# Tuning a minibinder against a Campylobacterota heat shock protein

The target was a heat shock protein from Campylobacterota, or possibly one domain of it: MSEDPIQLIHEALETLGLPTMVSYKEIKDRYRMLSKRFHPDRGGNDEEMAKINRAYTILKNYIENYRFSFTEEEILKQFPHKEYIKKFRF

The starting design was a 67-residue minibinder: SPLSPKAQEMIRRADEYISQGAKSRKELLSALFNIAVEVDDEIDEDDEEELDEVLDVFLEYFTAILS

A model of the two together, with the target as the first chain:
Amino acid sequence: MSEDPIQLIHEALETLGLPTMVSYKEIKDRYRMLSKRFHPDRGGNDEEMAKINRAYTILKNYIENYRFSFTEEEILKQFPHKEYIKKFRF
Amino acid sequence: SPLSPKAQEMIRRADEYISQGAKSRKELLSALFNIAVEVDDEIDEDDEEELDEVLDVFLEYFTAILS
Repeated sequence: MSEDPIQLIHEALETLGLPTMVSYKEIKDRYRMLSKRFHPDRGGNDEEMAKINRAYTILKNYIENYRFSFTEEEILKQFPHKEYIKKFRF
Repeated sequence: SPLSPKAQEMIRRADEYISQGAKSRKELLSALFNIAVEVDDEIDEDDEEELDEVLDVFLEYFTAILS
């Protein structure tokens, strides 16, 4: 049974408490933080941790299989100062 | 090529604990989380590859323990 990929990704982000514009490092750092919070010795629930693991896996798989677009617009999103500099052309 | 030292350490410690036998799921998860926290505290925050490997090991063991 297949699921809506938009819903799947958005629910995974919501589970990890992440915005829709996020880096892979931010996803990994949030997962590390949540894993420490849900430590079983700190009263963590293994069912909630399984949900967090599933969310992380969904996002990891999306990123690892992502087909990048190398248009100028997409590249400039990764270099935020380039857009600022364009506004000061004479 | 072989896993990084921290990923190998996590595997070794987890396997050693599991090999003791007669552990409850809660005990196995507690040990896994303790090992993961200790290993994670020693990872260079700029070493993305080592972090990836450690997180993959954690996820694999967590999944196996719940299965």

The site was mostly helical. Target residues Lys25, Lys28, Arg32 and Lys36 offered positive charge, Tyr31, Met49 and Tyr56 offered packing surfaces, and a loop carried His39, Pro40 and Asp41. The binder met them with its second and third helices.

All structures and outcomes here are model predictions, and experiments might disagree. Each trial was compared with the reference, the best design up to that point.

## Trial 1: Arg25→Ile and Glu45→Gly

With Arg25→Ile and Glu45→Gly, the binder was predicted to bind worse. Arg25, in helix 2, had formed a salt bridge with target Asp46, while loop residue Glu45 only grazed target Lys25. Losing the bridge may have mattered, but the variant could not be placed reliably.

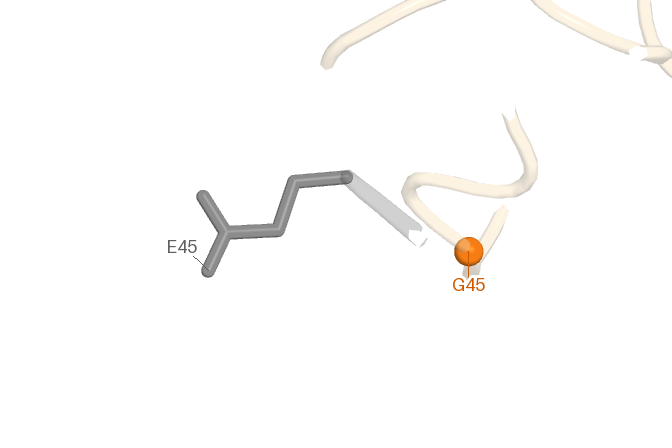
Glu45→Gly laid onto the earlier pose, old side chain in gray and new residue in orange, with no target residue (otherwise blue) near enough to draw. Here and below, any dashes link polar atoms that lie close in one sampled model; the description keeps to bonds found in a majority of the models.

## Trial 2: Glu45→Gln and Leu55→Arg

Pairing Glu45→Gln with Leu55→Arg lowered predicted affinity and left the pose uncertain. Leu55, in helix 3, had rested against target Lys28 and Tyr31. Arginine might be repelled by this positive patch, though the loop change could also have contributed.

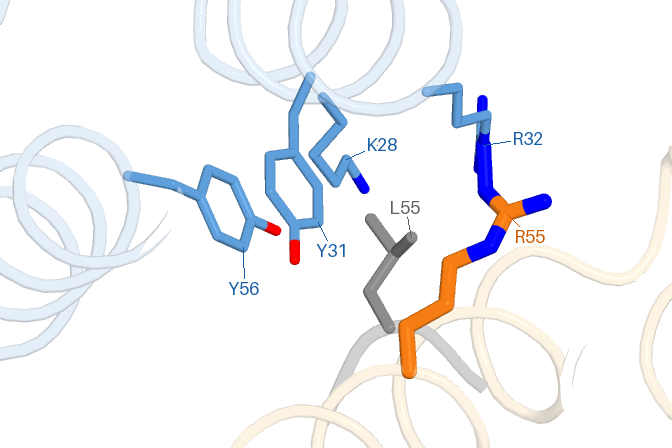
Leu55→Arg with target Lys28, Tyr31, Arg32 and Tyr56.

## Trial 3: Phe33→Glu

Phe33→Glu was predicted to bind worse. The helix 2 phenylalanine had lain against target Ser35, His39, Pro40 and Met49. No dependable pose emerged, but a charge is plausibly costly on this partly nonpolar surface.

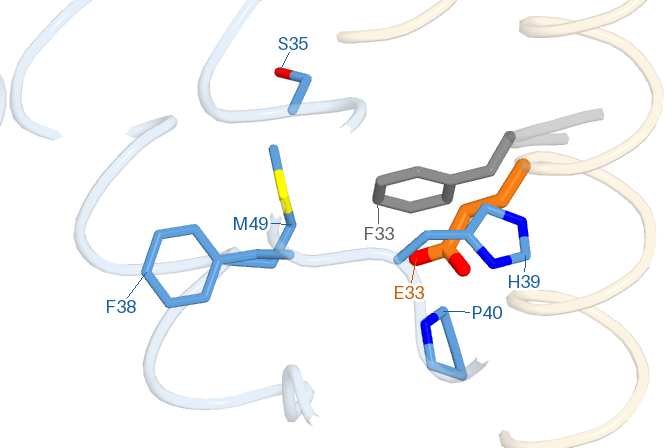
Phe33→Glu with target Ser35, His39, Pro40 and Met49.

## Trial 4: Asp40→Glu and Asp52→Tyr

After Asp40→Glu and Asp52→Tyr, predicted affinity fell. Asp40 in helix 2 had formed salt bridges with target Arg32 and Lys36, and Asp52 in helix 3 with target Lys28. Lengthening one acid or removing the other could have disturbed this pairing, although the new geometry was unresolved.

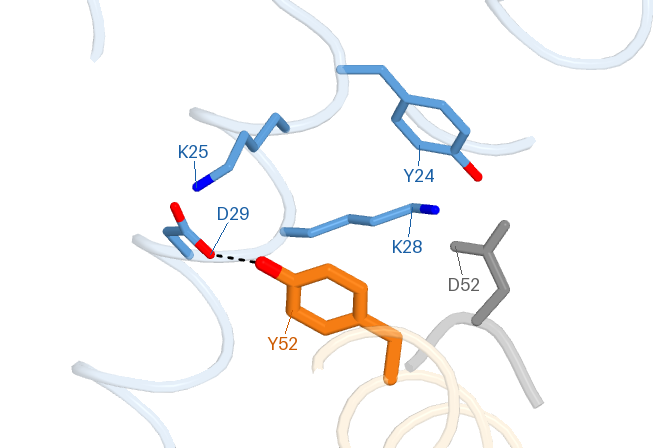
Asp52→Tyr with target Tyr24, Lys25, Lys28 and Asp29.

## Trial 5: Phe33→Ala

Phe33→Ala left predicted affinity about level and was not kept. Alanine retained contact only with target His39, and binder Glu48 lost its bridge to target Lys28. The ring thus seemed dispensable, suggesting that glutamate had suffered from its charge.

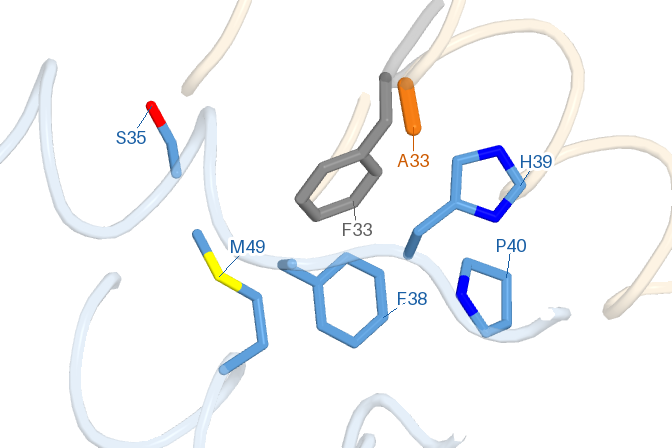
Phe33→Ala with target Ser35, His39, Pro40 and Met49.

## Trial 6: Leu55→Trp

Leu55→Trp was predicted to bind better and became the reference. Where leucine had touched target Lys28 and Tyr31, tryptophan spread across Tyr31, Arg32, Ser35 and Lys36. A broad aromatic ring suits the long side chains of arginine and lysine, which may explain the gain. Elsewhere, binder Glu48 switched its bridge from target Lys28 to Lys25, and binder Ser30 lost a hydrogen bond to target Asp41.

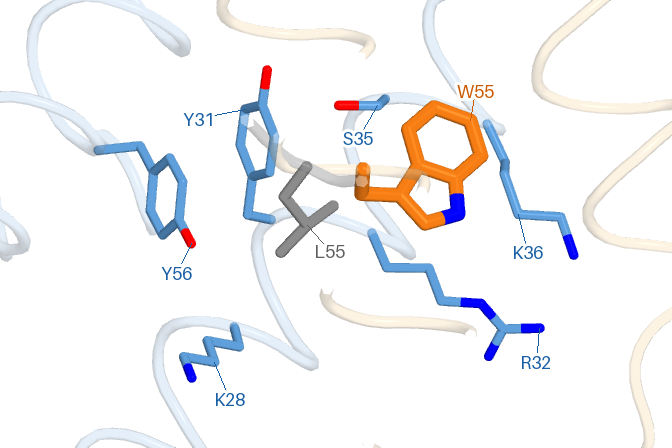
Leu55→Trp with target Lys28, Tyr31, Arg32, Ser35 and Lys36.

## Trial 7: Val37→Phe

Adding Val37→Phe in helix 2 made predicted affinity fall. Valine had only brushed target Lys36 and His39. Phenylalanine pressed against both, but binder Asp40 stopped packing against that lysine, so the ring may have displaced a useful contact.

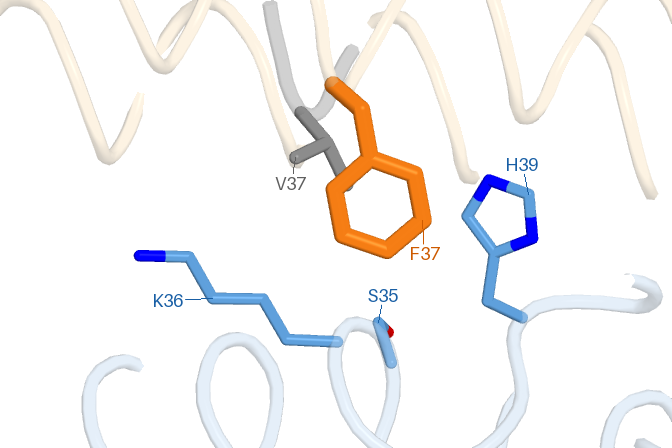
Val37→Phe with target Ser35, Lys36 and His39.

## Trial 8: Leu59→Asp

The Leu59→Asp variant was predicted to bind far worse. In the reference, this helix 3 leucine nestled among target Tyr31, Asn53 and Tyr56. Aspartate gave no trustworthy pose, perhaps because stripping water from a charge to fit between those residues is expensive.

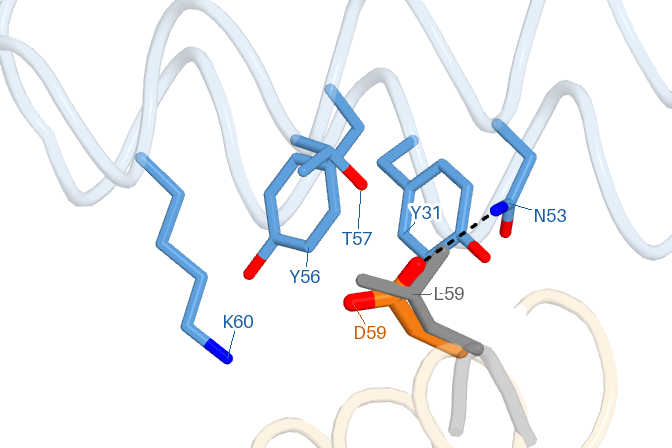
Leu59→Asp with target Tyr31, Asn53 and Tyr56.

## Trial 9: Leu29→His

With Leu29→His, predicted affinity fell sharply. Leu29, in helix 2, had leaned on target Asp46, and the variant's placement was uncertain. That modest contact does not explain so large a loss.

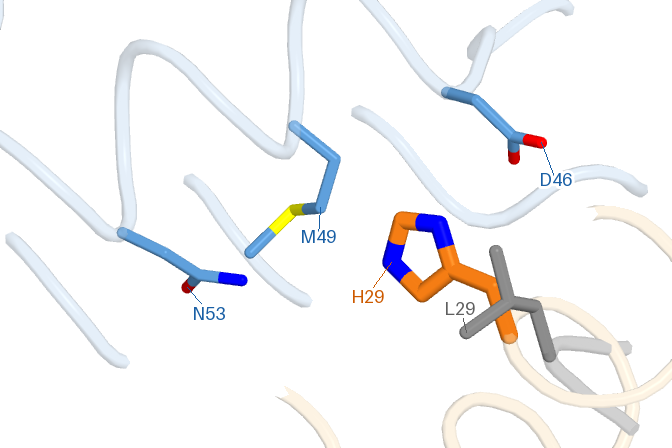
Leu29→His with target Asp46, Met49 and Asn53.

## Trial 10: Leu29→Phe and Asp52→Pro

Together, Leu29→Phe and Asp52→Pro gave a design predicted to bind far worse, with no reliable pose. Proline could not keep the salt bridge to target Lys28 and may have distorted helix 3. A ring at binder position 29, beside target Asp46, may also have fitted poorly.

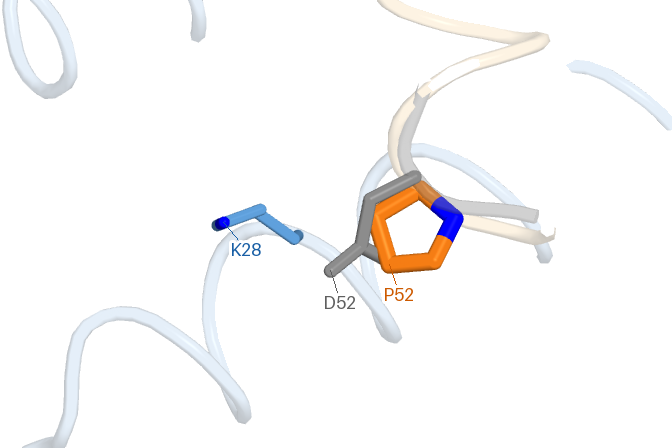
Asp52→Pro with target Lys28.

## Trial 11: Asn34→Asp and Phe62→Thr

After Asn34→Asp and Phe62→Thr, predicted affinity rose greatly, and both joined Trp55 in the reference. In helix 2, Asp34 kept asparagine's hydrogen bond to target His39, despite lying near the like-charged target Asp41. In helix 3, Phe62 had covered target Met49, Ala50 and Asn53, whereas threonine hydrogen-bonded to Asn53.

Binder Arg25 also gained a bridge to target Asp46 and binder Phe58 reached target Ser35, while Trp55 left target Tyr31. A small polar residue at position 62 may have let the helices settle better, but neither change was tested alone.

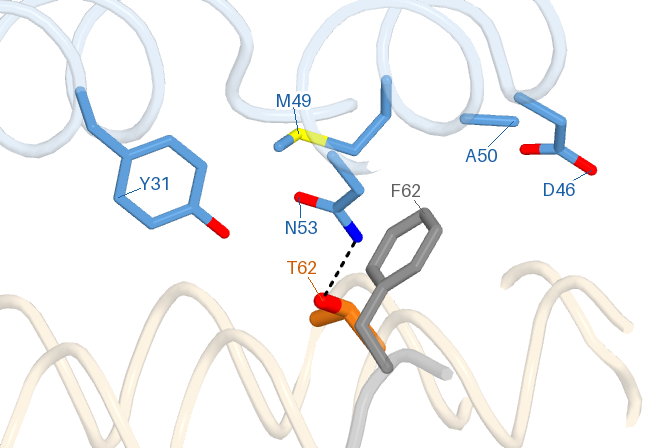
Phe62→Thr with target Met49, Ala50 and Asn53.

## Trial 12: Val37→Phe

On the new reference, Val37→Phe was predicted to bind about equally well and was not adopted. The ring again met target Lys36 and His39 at the expense of binder Asp40's packing, and salt bridges from binder Glu45 and Glu48 disappeared. In both backgrounds, extra bulk seemed to trade old contacts for new.

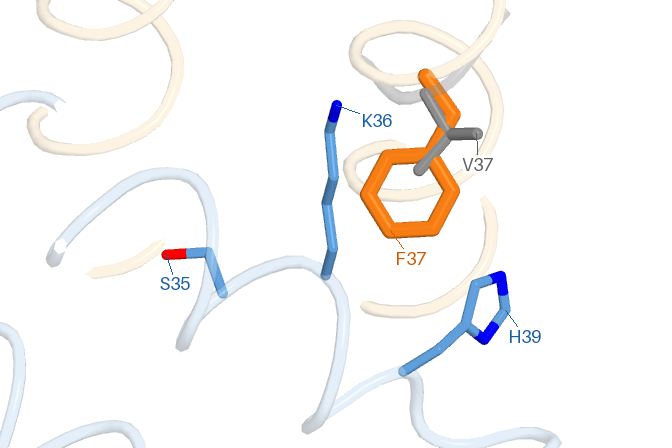
Val37→Phe with target Ser35, Lys36 and His39.

## Trial 13: Lys26→Arg and Leu59→Phe

Lys26→Arg with Leu59→Phe made little difference to predicted affinity, so the reference stayed. Lys26, in helix 2, had skimmed target Pro40, and arginine found no lasting partner. Phe59 kept leucine's contacts and extended to target Thr57 and Lys60, while binder Asp52 lost its bridge to target Lys28. A larger hydrophobic residue appeared tolerable at position 59.

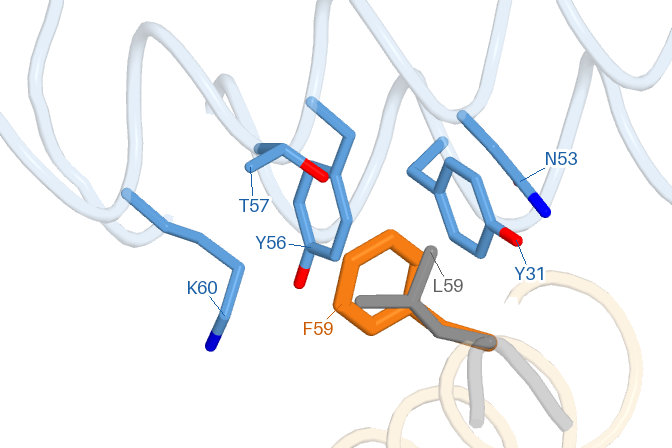
Leu59→Phe with target Tyr31, Asn53, Tyr56, Thr57 and Lys60.

## Trial 14: Asp40→Gln

Asp40→Gln lowered predicted affinity. Neutral glutamine gave up the bridges to target Arg32 and Lys36 and scarcely reached the lysine. Binder Glu48 and Asp52 paired with that arginine instead, apparently without making up the loss.

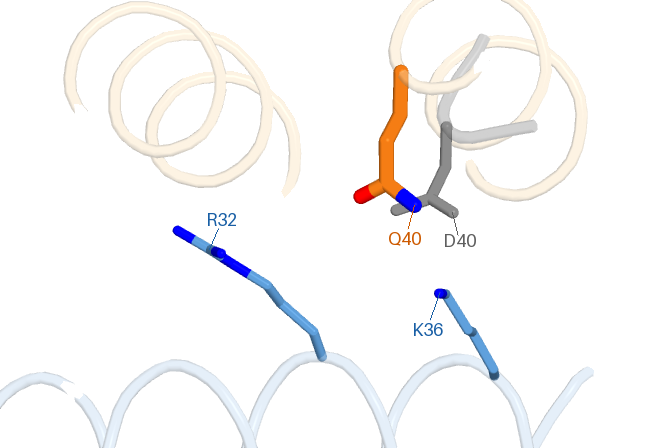
Asp40→Gln with target Arg32 and Lys36.

## Trial 15: Ser30→Lys and Leu66→Arg

The design carrying Ser30→Lys and Leu66→Arg was predicted to bind far worse. In helix 2, Lys30 turned a glancing contact with the target loop into a bridge to Asp41. In helix 3, Leu66 had covered target Asp46, Met49 and Ala50, but arginine kept only Ala50. Lost hydrophobic packing is a plausible cause, though either change could be responsible.

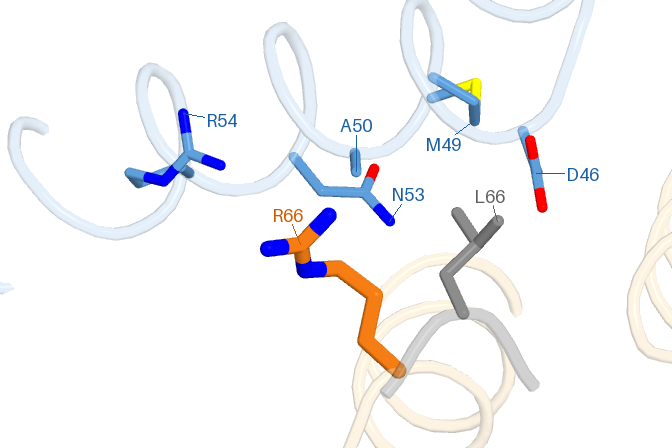
Leu66→Arg with target Asp46, Met49, Ala50 and Arg54.

## Trial 16: Leu59→Glu

Leu59→Glu brought a steep fall in predicted affinity. The contacts alone do not explain it: glutamate still lay against target Tyr31, Asn53 and Tyr56, and added a hydrogen bond to Thr57 and a salt bridge to Lys60. Given the aspartate result, the cost of partly burying an acid probably outweighed these additions.

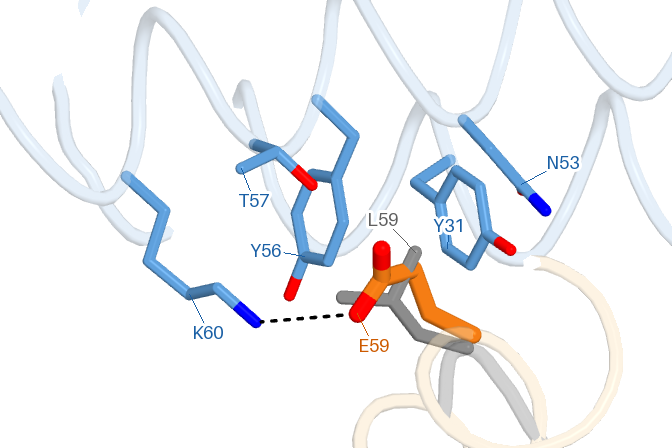
Leu59→Glu with target Tyr31, Asn53, Tyr56, Thr57 and Lys60.

## Trial 17: Glu48→Asp

With Glu48→Asp, predicted affinity held roughly steady, and the reference was retained. The shorter helix 3 side chain no longer lay along target Lys25 but preserved the salt bridge, suggesting that length mattered little here.

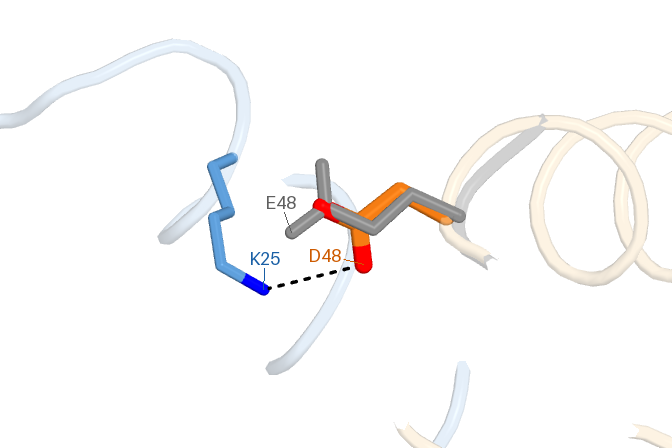
Glu48→Asp with target Lys25.

## Trial 18: Asp40→Ala and Thr62→Ser

Combining Asp40→Ala and Thr62→Ser gave a variant predicted to bind worse. Serine preserved the hydrogen bond to target Asn53, whereas alanine lost the bridges to target Arg32 and Lys36. The earlier glutamine result points toward the missing acid, although threonine's methyl group may also have mattered.

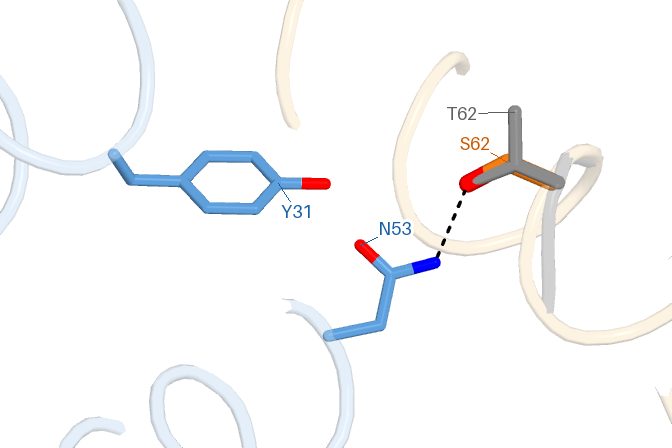
Thr62→Ser with target Tyr31 and Asn53.

## The final design

The best design came from trial 11 and carried Asn34→Asp, Leu55→Trp and Phe62→Thr. It was predicted to bind far better than the start, with a confidently modelled interface.

Its sequence was: SPLSPKAQEMIRRADEYISQGAKSRKELLSALFDIAVEVDDEIDEDDEEELDEVWDVFLEYTTAILS

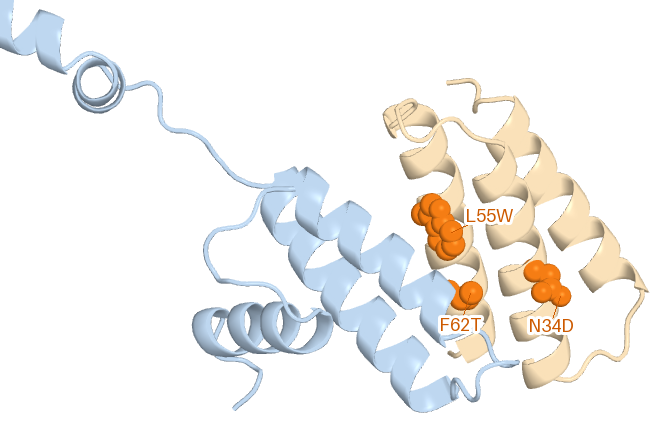
The final complex, with the target pale blue, the binder pale orange and the changed side chains as orange spheres.

## What this target wants from a binder

The predictions favor hydrophobic packing along helix 3: tryptophan at binder position 55 against target Arg32, Ser35 and Lys36, and leucine or perhaps phenylalanine at 59 against target Tyr31 and Tyr56. Binder Phe58, never varied, and Leu66 extended this surface over target Met49.

Around that core, they favor acids facing the target's positive residues, most clearly binder Asp40, with either acid serving at 48 and Asp52 pairing with target Lys28. They also favor binder Asp34 and Thr62 taken together, hydrogen-bonded to target His39 and Asn53 respectively.

The predictions argue against acids at binder positions 33 and 59, histidine at 29 and a neutral residue at 40, while extra bulk at 37 brought no benefit. Paired changes also cast doubt on arginine at 55 or 66 and proline within helix 3. New salt bridges did not ensure higher predicted affinity, particularly when a charge replaced a well-packed leucine.